An antibody approaching this site on acylphosphatase from Cupriavidus necator faces mixed chemistry. Across a stretch of strands and an adjoining helix, nonpolar side chains lie among glutamates and other polar groups, so covering the former risks stripping water from the latter. The structures and binding effects described here are all computed predictions, not measurements.

Target sequence: MKKETWRLVAHGRVQGVGYRAACADAADDLELGGWVRNRLDGTVEVMAHGTVRQLEALQAWMEQGPPAAQVTLVEVGPGEGEFAGFEFRPTI

Starting antibody Fv: VH: QVQLVQSGAEVKKPGASVKVSCKAFGYTFTSYAMHWVRQAPGQGLEWVGWIVPDSGTTNYAQKFQGRVTMTRDTSISTAYMELSRLRSDDTAVYYCARYNNRKNALDIWGQGTMVTVSS VL: DIQMTQSPSSVSASVGDRVTIACRASESVSRFLNWYQQRPGKAPQLLIYAADRLQSGVPSRFSGSGSGTDFTLTINSLQPEDFATYYCQQVFSEPKTFGGGTKLEIK

A model of the two together, with the target as the first chain:
Amino acid sequence: MKKETWRLVAHGRVQGVGYRAACADAADDLELGGWVRNRLDGTVEVMAHGTVRQLEALQAWMEQGPPAAQVTLVEVGPGEGEFAGFEFRPTI
Amino acid sequence: QVQLVQSGAEVKKPGASVKVSCKAFGYTFTSYAMHWVRQAPGQGLEWVGWIVPDSGTTNYAQKFQGRVTMTRDTSISTAYMELSRLRSDDTAVYYCARYNNRKNALDIWGQGTMVTVSS
Amino acid sequence: DIQMTQSPSSVSASVGDRVTIACRASESVSRFLNWYQQRPGKAPQLLIYAADRLQSGVPSRFSGSGSGTDFTLTINSLQPEDFATYYCQQVFSEPKTFGGGTKLEIK
């Protein structure tokens, strides 16, 4: 299956609610490579590498988030890089 | 019933501003982004931008940057688009449309607001 | 910006015909391609999202296909109420650009 890299940005009440940790678990379960980080603007940013089916599943998870989150929008766009595992990145 | 109801037609002179309203009914206003799309007479659809009603975060097409301002009033479930320094080629029907995150699509559209810019 | 090119710009067909409308993106938009129908004097309405998924209430004679850069809307067994203008839109990258439209006229 052909792989792509997507950049996904979650808006809403998404920081301070366990989002990054839960997102990393979801990405690992889906066997996606990439990373997740908080941004200073209050969003959570994800770079994810995998098949379209895997990426769509991650997007669907991100639209719900963990129980404490209130996600209003998940932006999706082109991403860069190929990644074997899924990591945390520092807040910027 | 889910619907978007827009303000009425406007006639403006070049150099003026217009503010179009879009009131949401039948769904949780703050759970969906609102997009704005325009259509000049006899022409196609043109994306103007979006607003996230919860945070007020906006994103505008570059061609409108500096002339468009999107806002909202969550207490009355209403989104607004203001376009300034109007010129004749801004004559168009302006639509608001709800963005559904699960579909990544504009699934509910307002009826449109005709804005005419003429001397 | 991603340019969306629709072809043909107009088509005339008879009731019962199969009509195919193409949409090409200047760069990959993955599956993030939607189709809208706009009847004369009305607001657009969502027909197909995610390239090939029918919106609720849309008749099964409509179908979509494609991914990446090349997409197709197909109308099987054309009906009189299908005369309209059809637009594709990519929602992968900002700005969320539309195609130029395809006007479908019924003979």

Numbering is sequential along each chain and follows no antibody scheme. Each variant is made from the best design so far, the incumbent, and compared with it.

## Variant 1: heavy-chain N101T

Heavy-chain N101, in CDR-H3, rests against target E63 and L73 and hydrogen-bonds to the backbone of T72. With N101T, predicted binding is essentially unaffected, and the starting design remains the incumbent. Threonine keeps only the L73 contact, while heavy-chain Y99 loses target L73 and heavy-chain N104 loses target Q59. The contacts do not explain why these losses are tolerated.

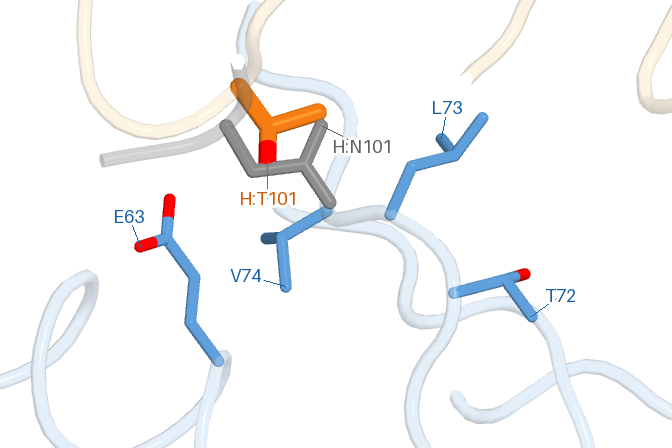
Heavy-chain N101T with target E63, T72, L73 and V74, showing the old side chain in gray, the new one in orange and target residues in blue. Dashes in these pictures mark polar contacts in a single prediction; the text follows the consensus of the predictions, so the two can differ.

## Variant 2: light-chain R31K and F92Y

Light-chain R31, in CDR-L1, forms a salt bridge with target E56, and light-chain F92, in CDR-L3, lies against target W6, V76, G77 and P78. When R31K and F92Y are both present, the binder's hold is expected to loosen greatly, and neither is kept. No reliable pose emerges, and the loss cannot be assigned to either mutation alone.

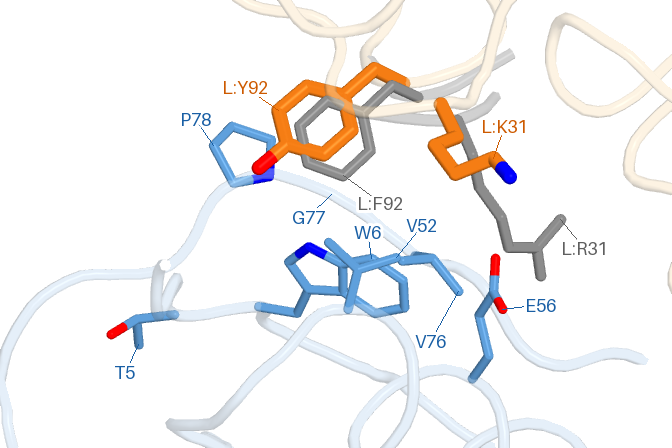
Light-chain R31K and F92Y with target W6, E56, V76, G77 and P78.

## Variant 3: heavy-chain V52L

Heavy-chain V52, in CDR-H2, touches target L73. The V52L variant is predicted to bind more strongly than the incumbent and replaces it. Leucine keeps L73 and also reaches target H11, while heavy-chain N101 gains a hydrogen bond to the backbone of target V74. The longer side chain probably fills the space over these strands better.

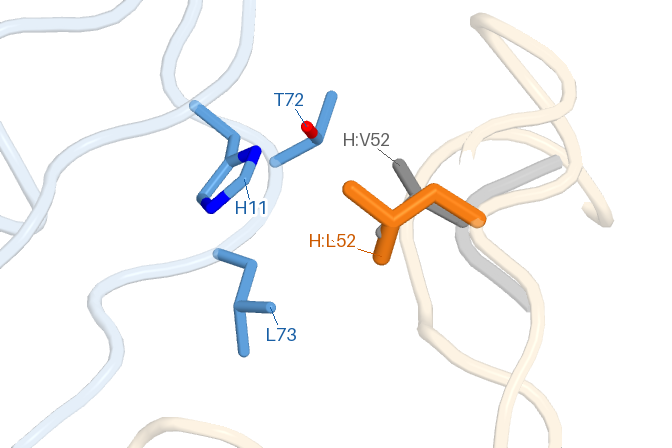
Heavy-chain V52L with target H11, T72 and L73.

## Variant 4: light-chain F92L

In the new incumbent, light-chain F92 covers target W6, G77 and P78. With F92L introduced, modelled affinity falls sharply, and phenylalanine stays. The binder can no longer be placed with confidence. Since leucine is also nonpolar, this patch probably calls for the breadth and flatness of the phenyl ring.

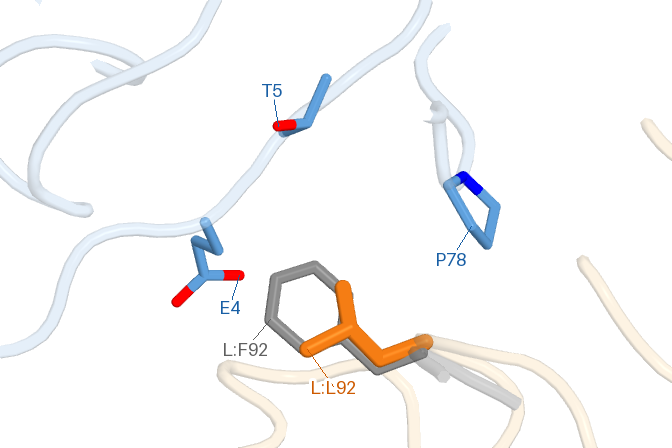
Light-chain F92L with target E4, T5 and P78, the old binder overlaid on the new pose.

## Variant 5: light-chain F32V

Light-chain F32, in CDR-L1, sits against target W6 and V76. Placed in the incumbent, F32V appears unfavorable to predicted binding and is dropped. Valine only grazes those residues, which suggests that it is too short to replace the ring. The heavy-chain contacts also shift: heavy-chain L52 takes over target T72 from heavy-chain D54, and CDR-H3 adds contacts with target Q59 and E63, apparently without making up the loss.

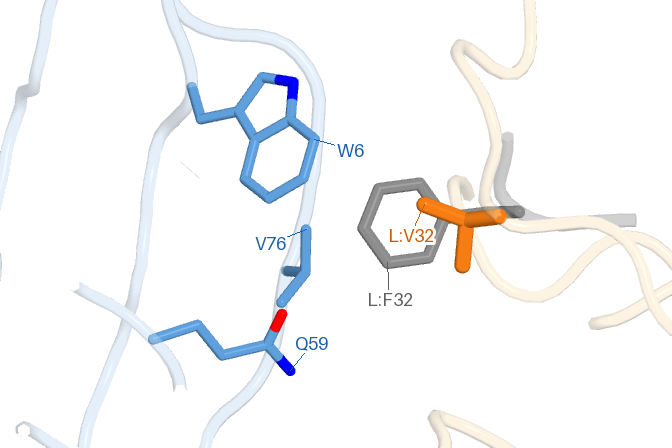
Light-chain F32V with target W6, Q59 and V76.

## Variant 6: heavy-chain N101Y and light-chain F92L

Heavy-chain N101 now touches target E63, L73 and V74, with hydrogen bonds to E63 and the V74 backbone, while light-chain F92 covers target W6, G77 and P78. Against the incumbent, the variant with N101Y and F92L loses heavily on predicted affinity and is set aside. It has no dependable pose. F92L alone already carries a large penalty, so this says little about the tyrosine.

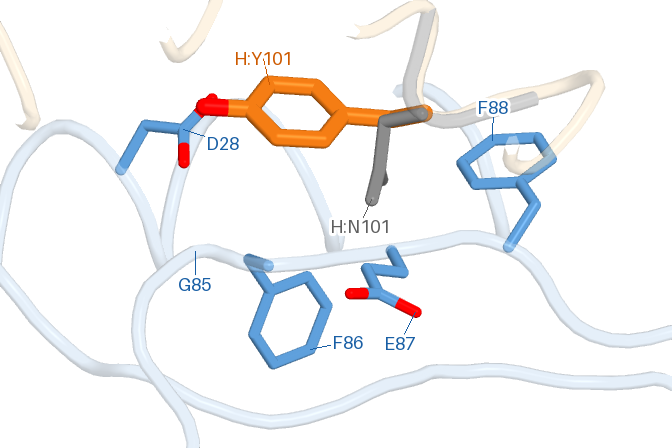
Heavy-chain N101Y with target D28, G85, F86, E87 and F88, the old binder overlaid on the new pose.

## Variant 7: heavy-chain N100I

Heavy-chain N100, in CDR-H3, has no consistent contact with the target. With N100I, computed binding is about the same, and the incumbent stands. Isoleucine finds no lasting partner either, which may explain the tolerance. Hydrogen bonds appear from heavy-chain D54 to target T72 and from the heavy-chain R102 backbone to target E63, without evident benefit.

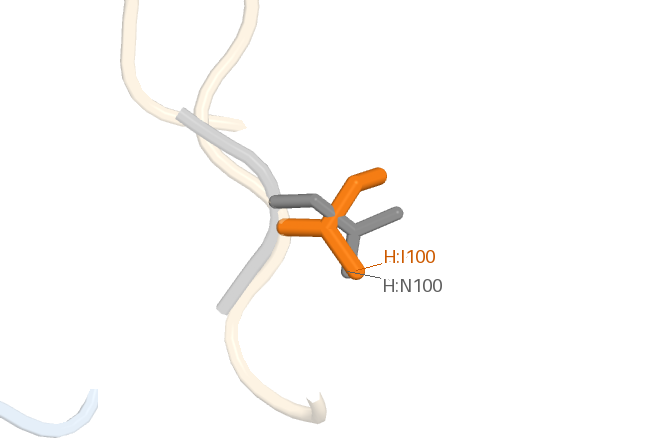
Heavy-chain N100I, with no target residue near enough to be drawn.

## Variant 8: heavy-chain L52I and N101T

Heavy-chain L52 touches target H11 and L73, and heavy-chain N101 engages target E63, L73 and V74. With both L52I and N101T present, the binder's hold is predicted to loosen, so neither carries forward. Isoleucine keeps leucine's partners and adds target E75. Threonine gives up asparagine's contacts for a hydrogen bond from its own backbone to target Q59, and heavy-chain W50 and Y99 both leave target L73. Poorer coverage of L73 is a plausible cause, though neither mutation is isolated here.

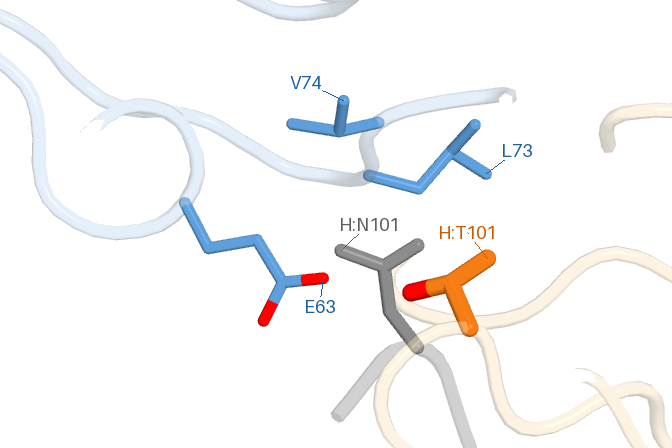
Heavy-chain N101T with target E63, L73 and V74.

## Variant 9: heavy-chain R102G and light-chain P95T

Heavy-chain R102, in CDR-H3, only brushes target E63 and Q64, and light-chain P95, in CDR-L3, makes no stable target contact. The variant combining R102G and P95T is expected to bind more strongly and becomes the incumbent. Glycine skims E63 and threonine has no steady partner, so direct contacts do not explain the gain. Adding a glycine or removing a proline could let a loop settle more comfortably, but their contributions cannot be separated.

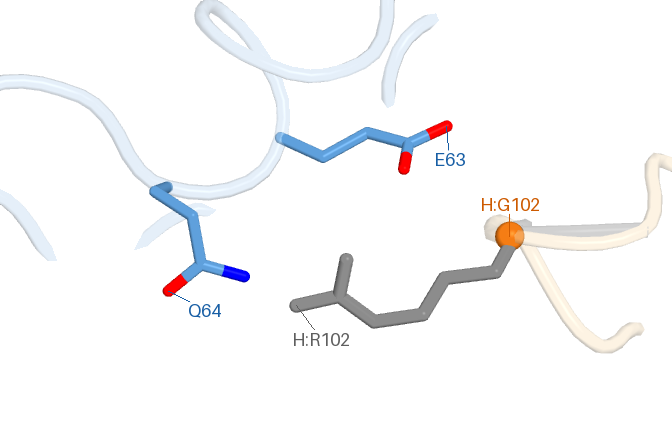
Heavy-chain R102G with target E63 and Q64.

## Variant 10: heavy-chain Y99F

Heavy-chain Y99, in CDR-H3, leans on target L73. Once Y99F is introduced, predicted affinity falls, and tyrosine is retained. The ring still meets L73, but heavy-chain N101 stops packing against target V74, heavy-chain N104 loses its hydrogen bond to target Q59, and light-chain R31 loses its salt bridge to target E56. The hydroxyl may therefore help position the surrounding loops.

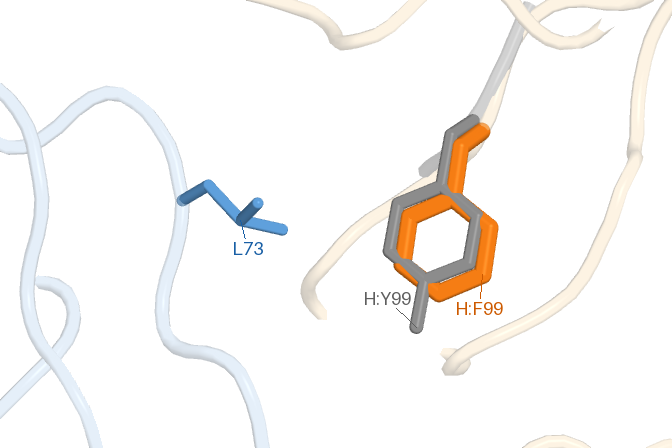
Heavy-chain Y99F with target L73.

## Variant 11: heavy-chain N104Q

Heavy-chain N104, in CDR-H3, hydrogen-bonds to target Q59. In the incumbent, N104Q seems inconsequential for modelled binding and is not adopted. The longer amide bonds to the backbone of target V74 instead, and heavy-chain N101 loses its hydrogen bond to target E63. The exchange of polar partners is probably about even.

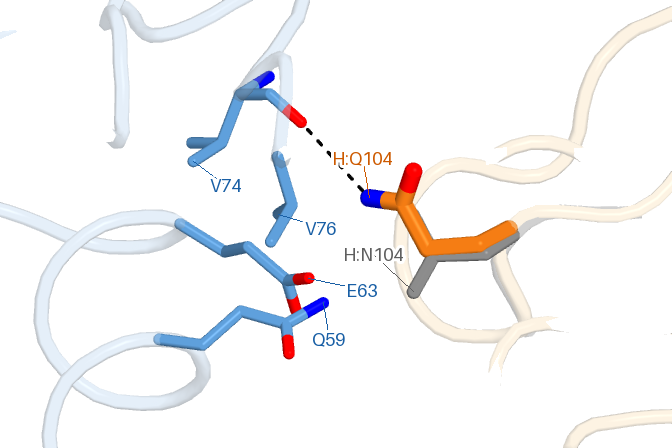
Heavy-chain N104Q with target Q59, E63, V74 and V76.

## Variant 12: light-chain S93G

Light-chain S93, next to F92 in CDR-L3, has no persistent target contact in the incumbent. The S93G variant wins on predicted affinity and is carried forward. Glycine comes only lightly against target P78, which hardly accounts for the gain. Its small size or backbone freedom may help the loop fit against the target.

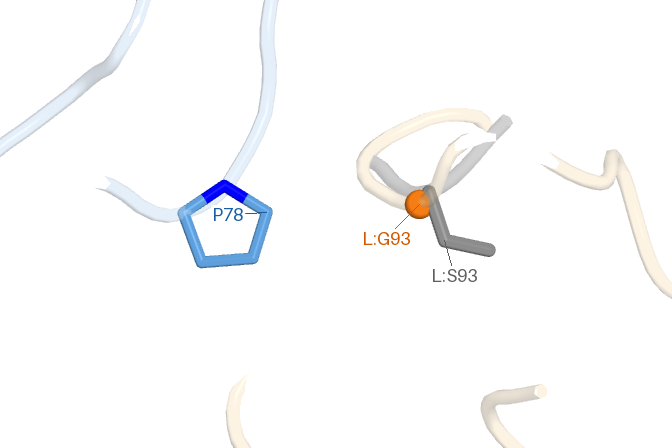
Light-chain S93G with target P78.

## Variant 13: heavy-chain N104Q

With light-chain G93 in place, heavy-chain N104 still hydrogen-bonds to target Q59. Under N104Q, predicted binding is again little changed, and asparagine stays. Glutamine once more switches to the backbone of target V74. Light-chain R31 meets target V52, and light-chain G93 forms a hydrogen bond with target V76, backbone to backbone. Either amide appears able to find a suitable partner.

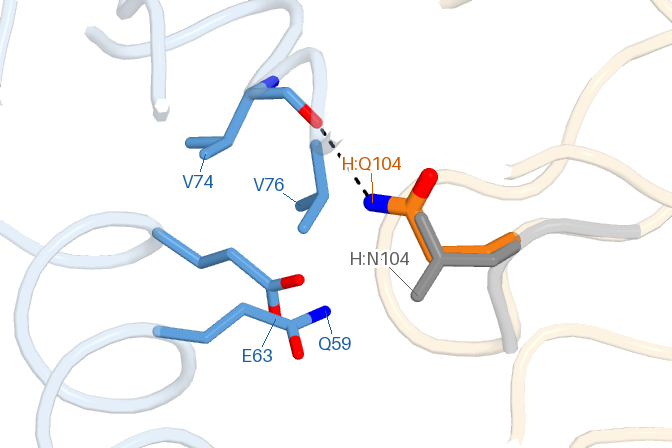
Heavy-chain N104Q beside target Q59, E63, V74 and V76.

## Variant 14: heavy-chain Y99F and N101T

Heavy-chain Y99 and N101 both touch target L73, and the asparagine also meets target E63 and V74, bonding to the V74 backbone. When Y99F and N101T are combined, the binder's hold is expected to weaken, and the incumbent stands. Both new residues preserve those contacts, and light-chain R31 gains target V52, but heavy-chain W50 loses target E75 and heavy-chain N104 loses target Q59. The result is consistent with Y99F alone and leaves threonine's share unclear.

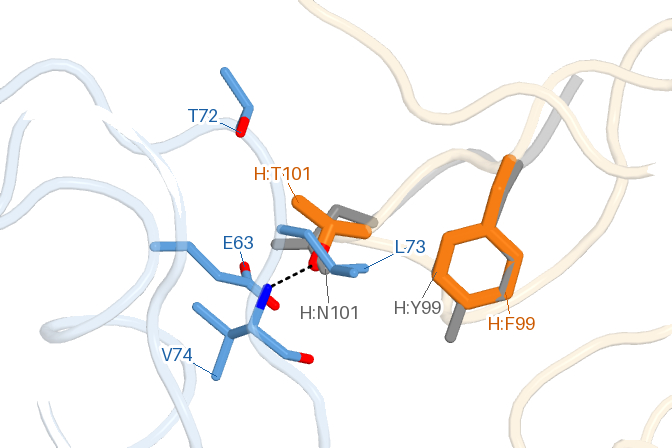
Heavy-chain Y99F and N101T with target E63, T72, L73 and V74.

## Variant 15: heavy-chain L52V and Y99H

Heavy-chain L52 spans target H11 and L73, and heavy-chain Y99 also rests on L73. The variant with L52V and Y99H is predicted to bind more weakly than the incumbent and is not kept. Valine touches target H11, T72 and L73, histidine keeps L73, and other heavy-chain residues add contacts to the same patch. However, hydrogen bonds from heavy-chain N104 to target Q59 and from light-chain S30 to target E4 disappear. Earlier single mutations at these positions suggest that either change could contribute.

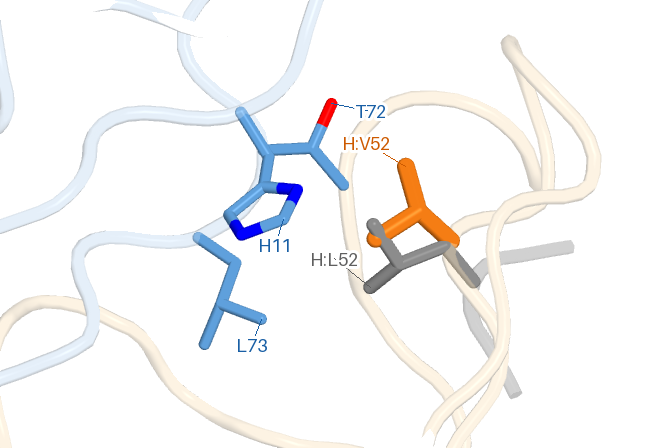
Heavy-chain L52V with target H11, T72 and L73.

## Variant 16: heavy-chain N101T

Heavy-chain N101 lies against target E63, L73 and V74 and hydrogen-bonds to the V74 backbone. Placed alone in this incumbent, N101T appears unfavorable to computed binding and is dropped. Threonine retains all these contacts, and the backbones of light-chain F92 and target G77 gain a hydrogen bond, so the contacts offer no explanation. Because the same mutation is neutral in the starting design, the preference for asparagine probably depends on the surrounding residues.

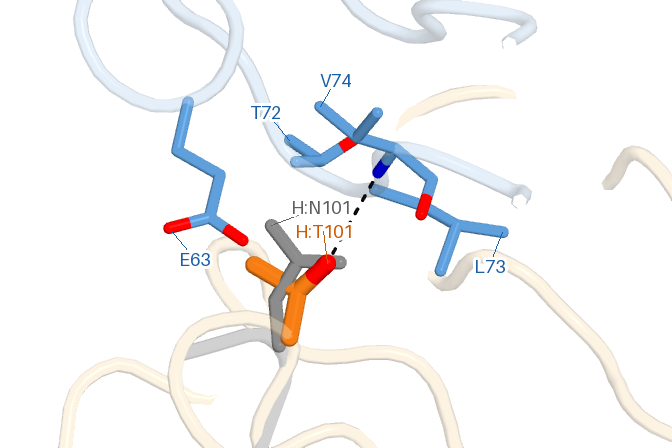
Heavy-chain N101T beside target E63, T72, L73 and V74.

## Variant 17: light-chain G93V

Light-chain G93 just grazes target P78. With G93V introduced, predicted affinity drops steeply, and glycine stays. Valine packs against P78 and light-chain R53 gains a salt bridge to target E56, but heavy-chain W50 loses target E75 and light-chain F32 loses target Q59. A bulky, branched residue may strain the loop or nudge the binder out of position, which also fits the preference for glycine over serine.

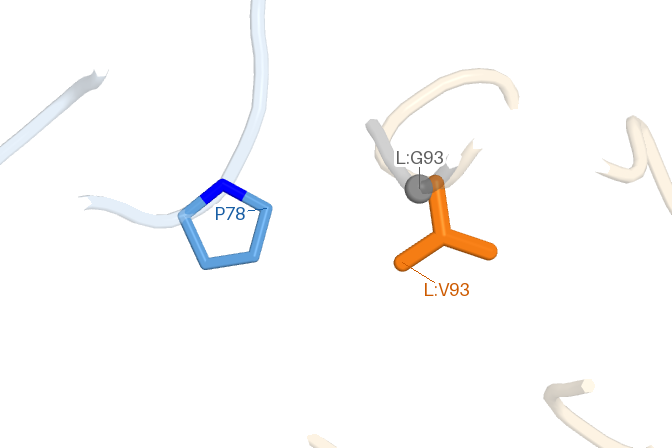
Light-chain G93V with target P78.

## The resulting design

The best design overall is variant 12, which carries heavy-chain V52L and R102G with light-chain S93G and P95T. It is predicted to bind far better than the start, and its interface is modelled with confidence.

Final sequence: VH: QVQLVQSGAEVKKPGASVKVSCKAFGYTFTSYAMHWVRQAPGQGLEWVGWILPDSGTTNYAQKFQGRVTMTRDTSISTAYMELSRLRSDDTAVYYCARYNNGKNALDIWGQGTMVTVSS VL: DIQMTQSPSSVSASVGDRVTIACRASESVSRFLNWYQQRPGKAPQLLIYAADRLQSGVPSRFSGSGSGTDFTLTINSLQPEDFATYYCQQVFGETKTFGGGTKLEIK

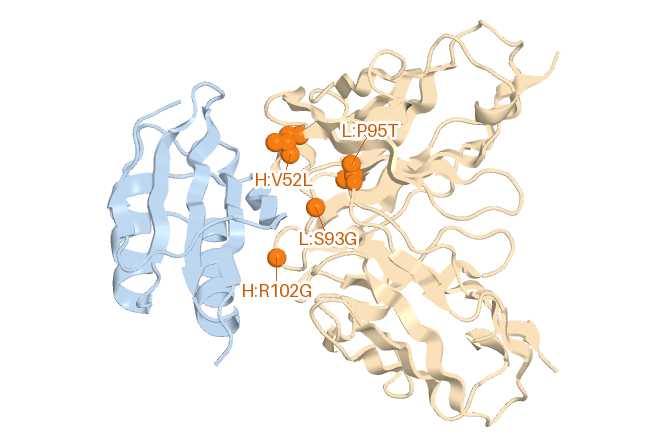
The whole final complex, with the target in pale blue, the binder in pale orange and side chains that differ from the start as orange spheres.

The predictions favor a binder that covers both the patch around target W6, V76 and P78 and the one around target L73. On the first, they favor phenylalanine at light-chain 32 and 92, with glycine at light-chain 93. On the second, heavy-chain W50, L52, Y99 and N101 carry the interface. Leucine is preferred to valine at 52, tyrosine to phenylalanine at 99, and asparagine to threonine at 101 in the final context, while W50 is untested.

Neutral polar side chains supply the hydrogen bonds: heavy-chain N101 to the backbone of target V74, light-chain S30 to target E4, and heavy-chain N104 to target Q59, although glutamine serves about as well at 104. Heavy-chain G102 and light-chain T95 are supported only as a pair. The predictions argue against replacing either light-chain ring with a smaller aliphatic side chain, adding bulk at light-chain 93, or removing the hydroxyl of heavy-chain Y99.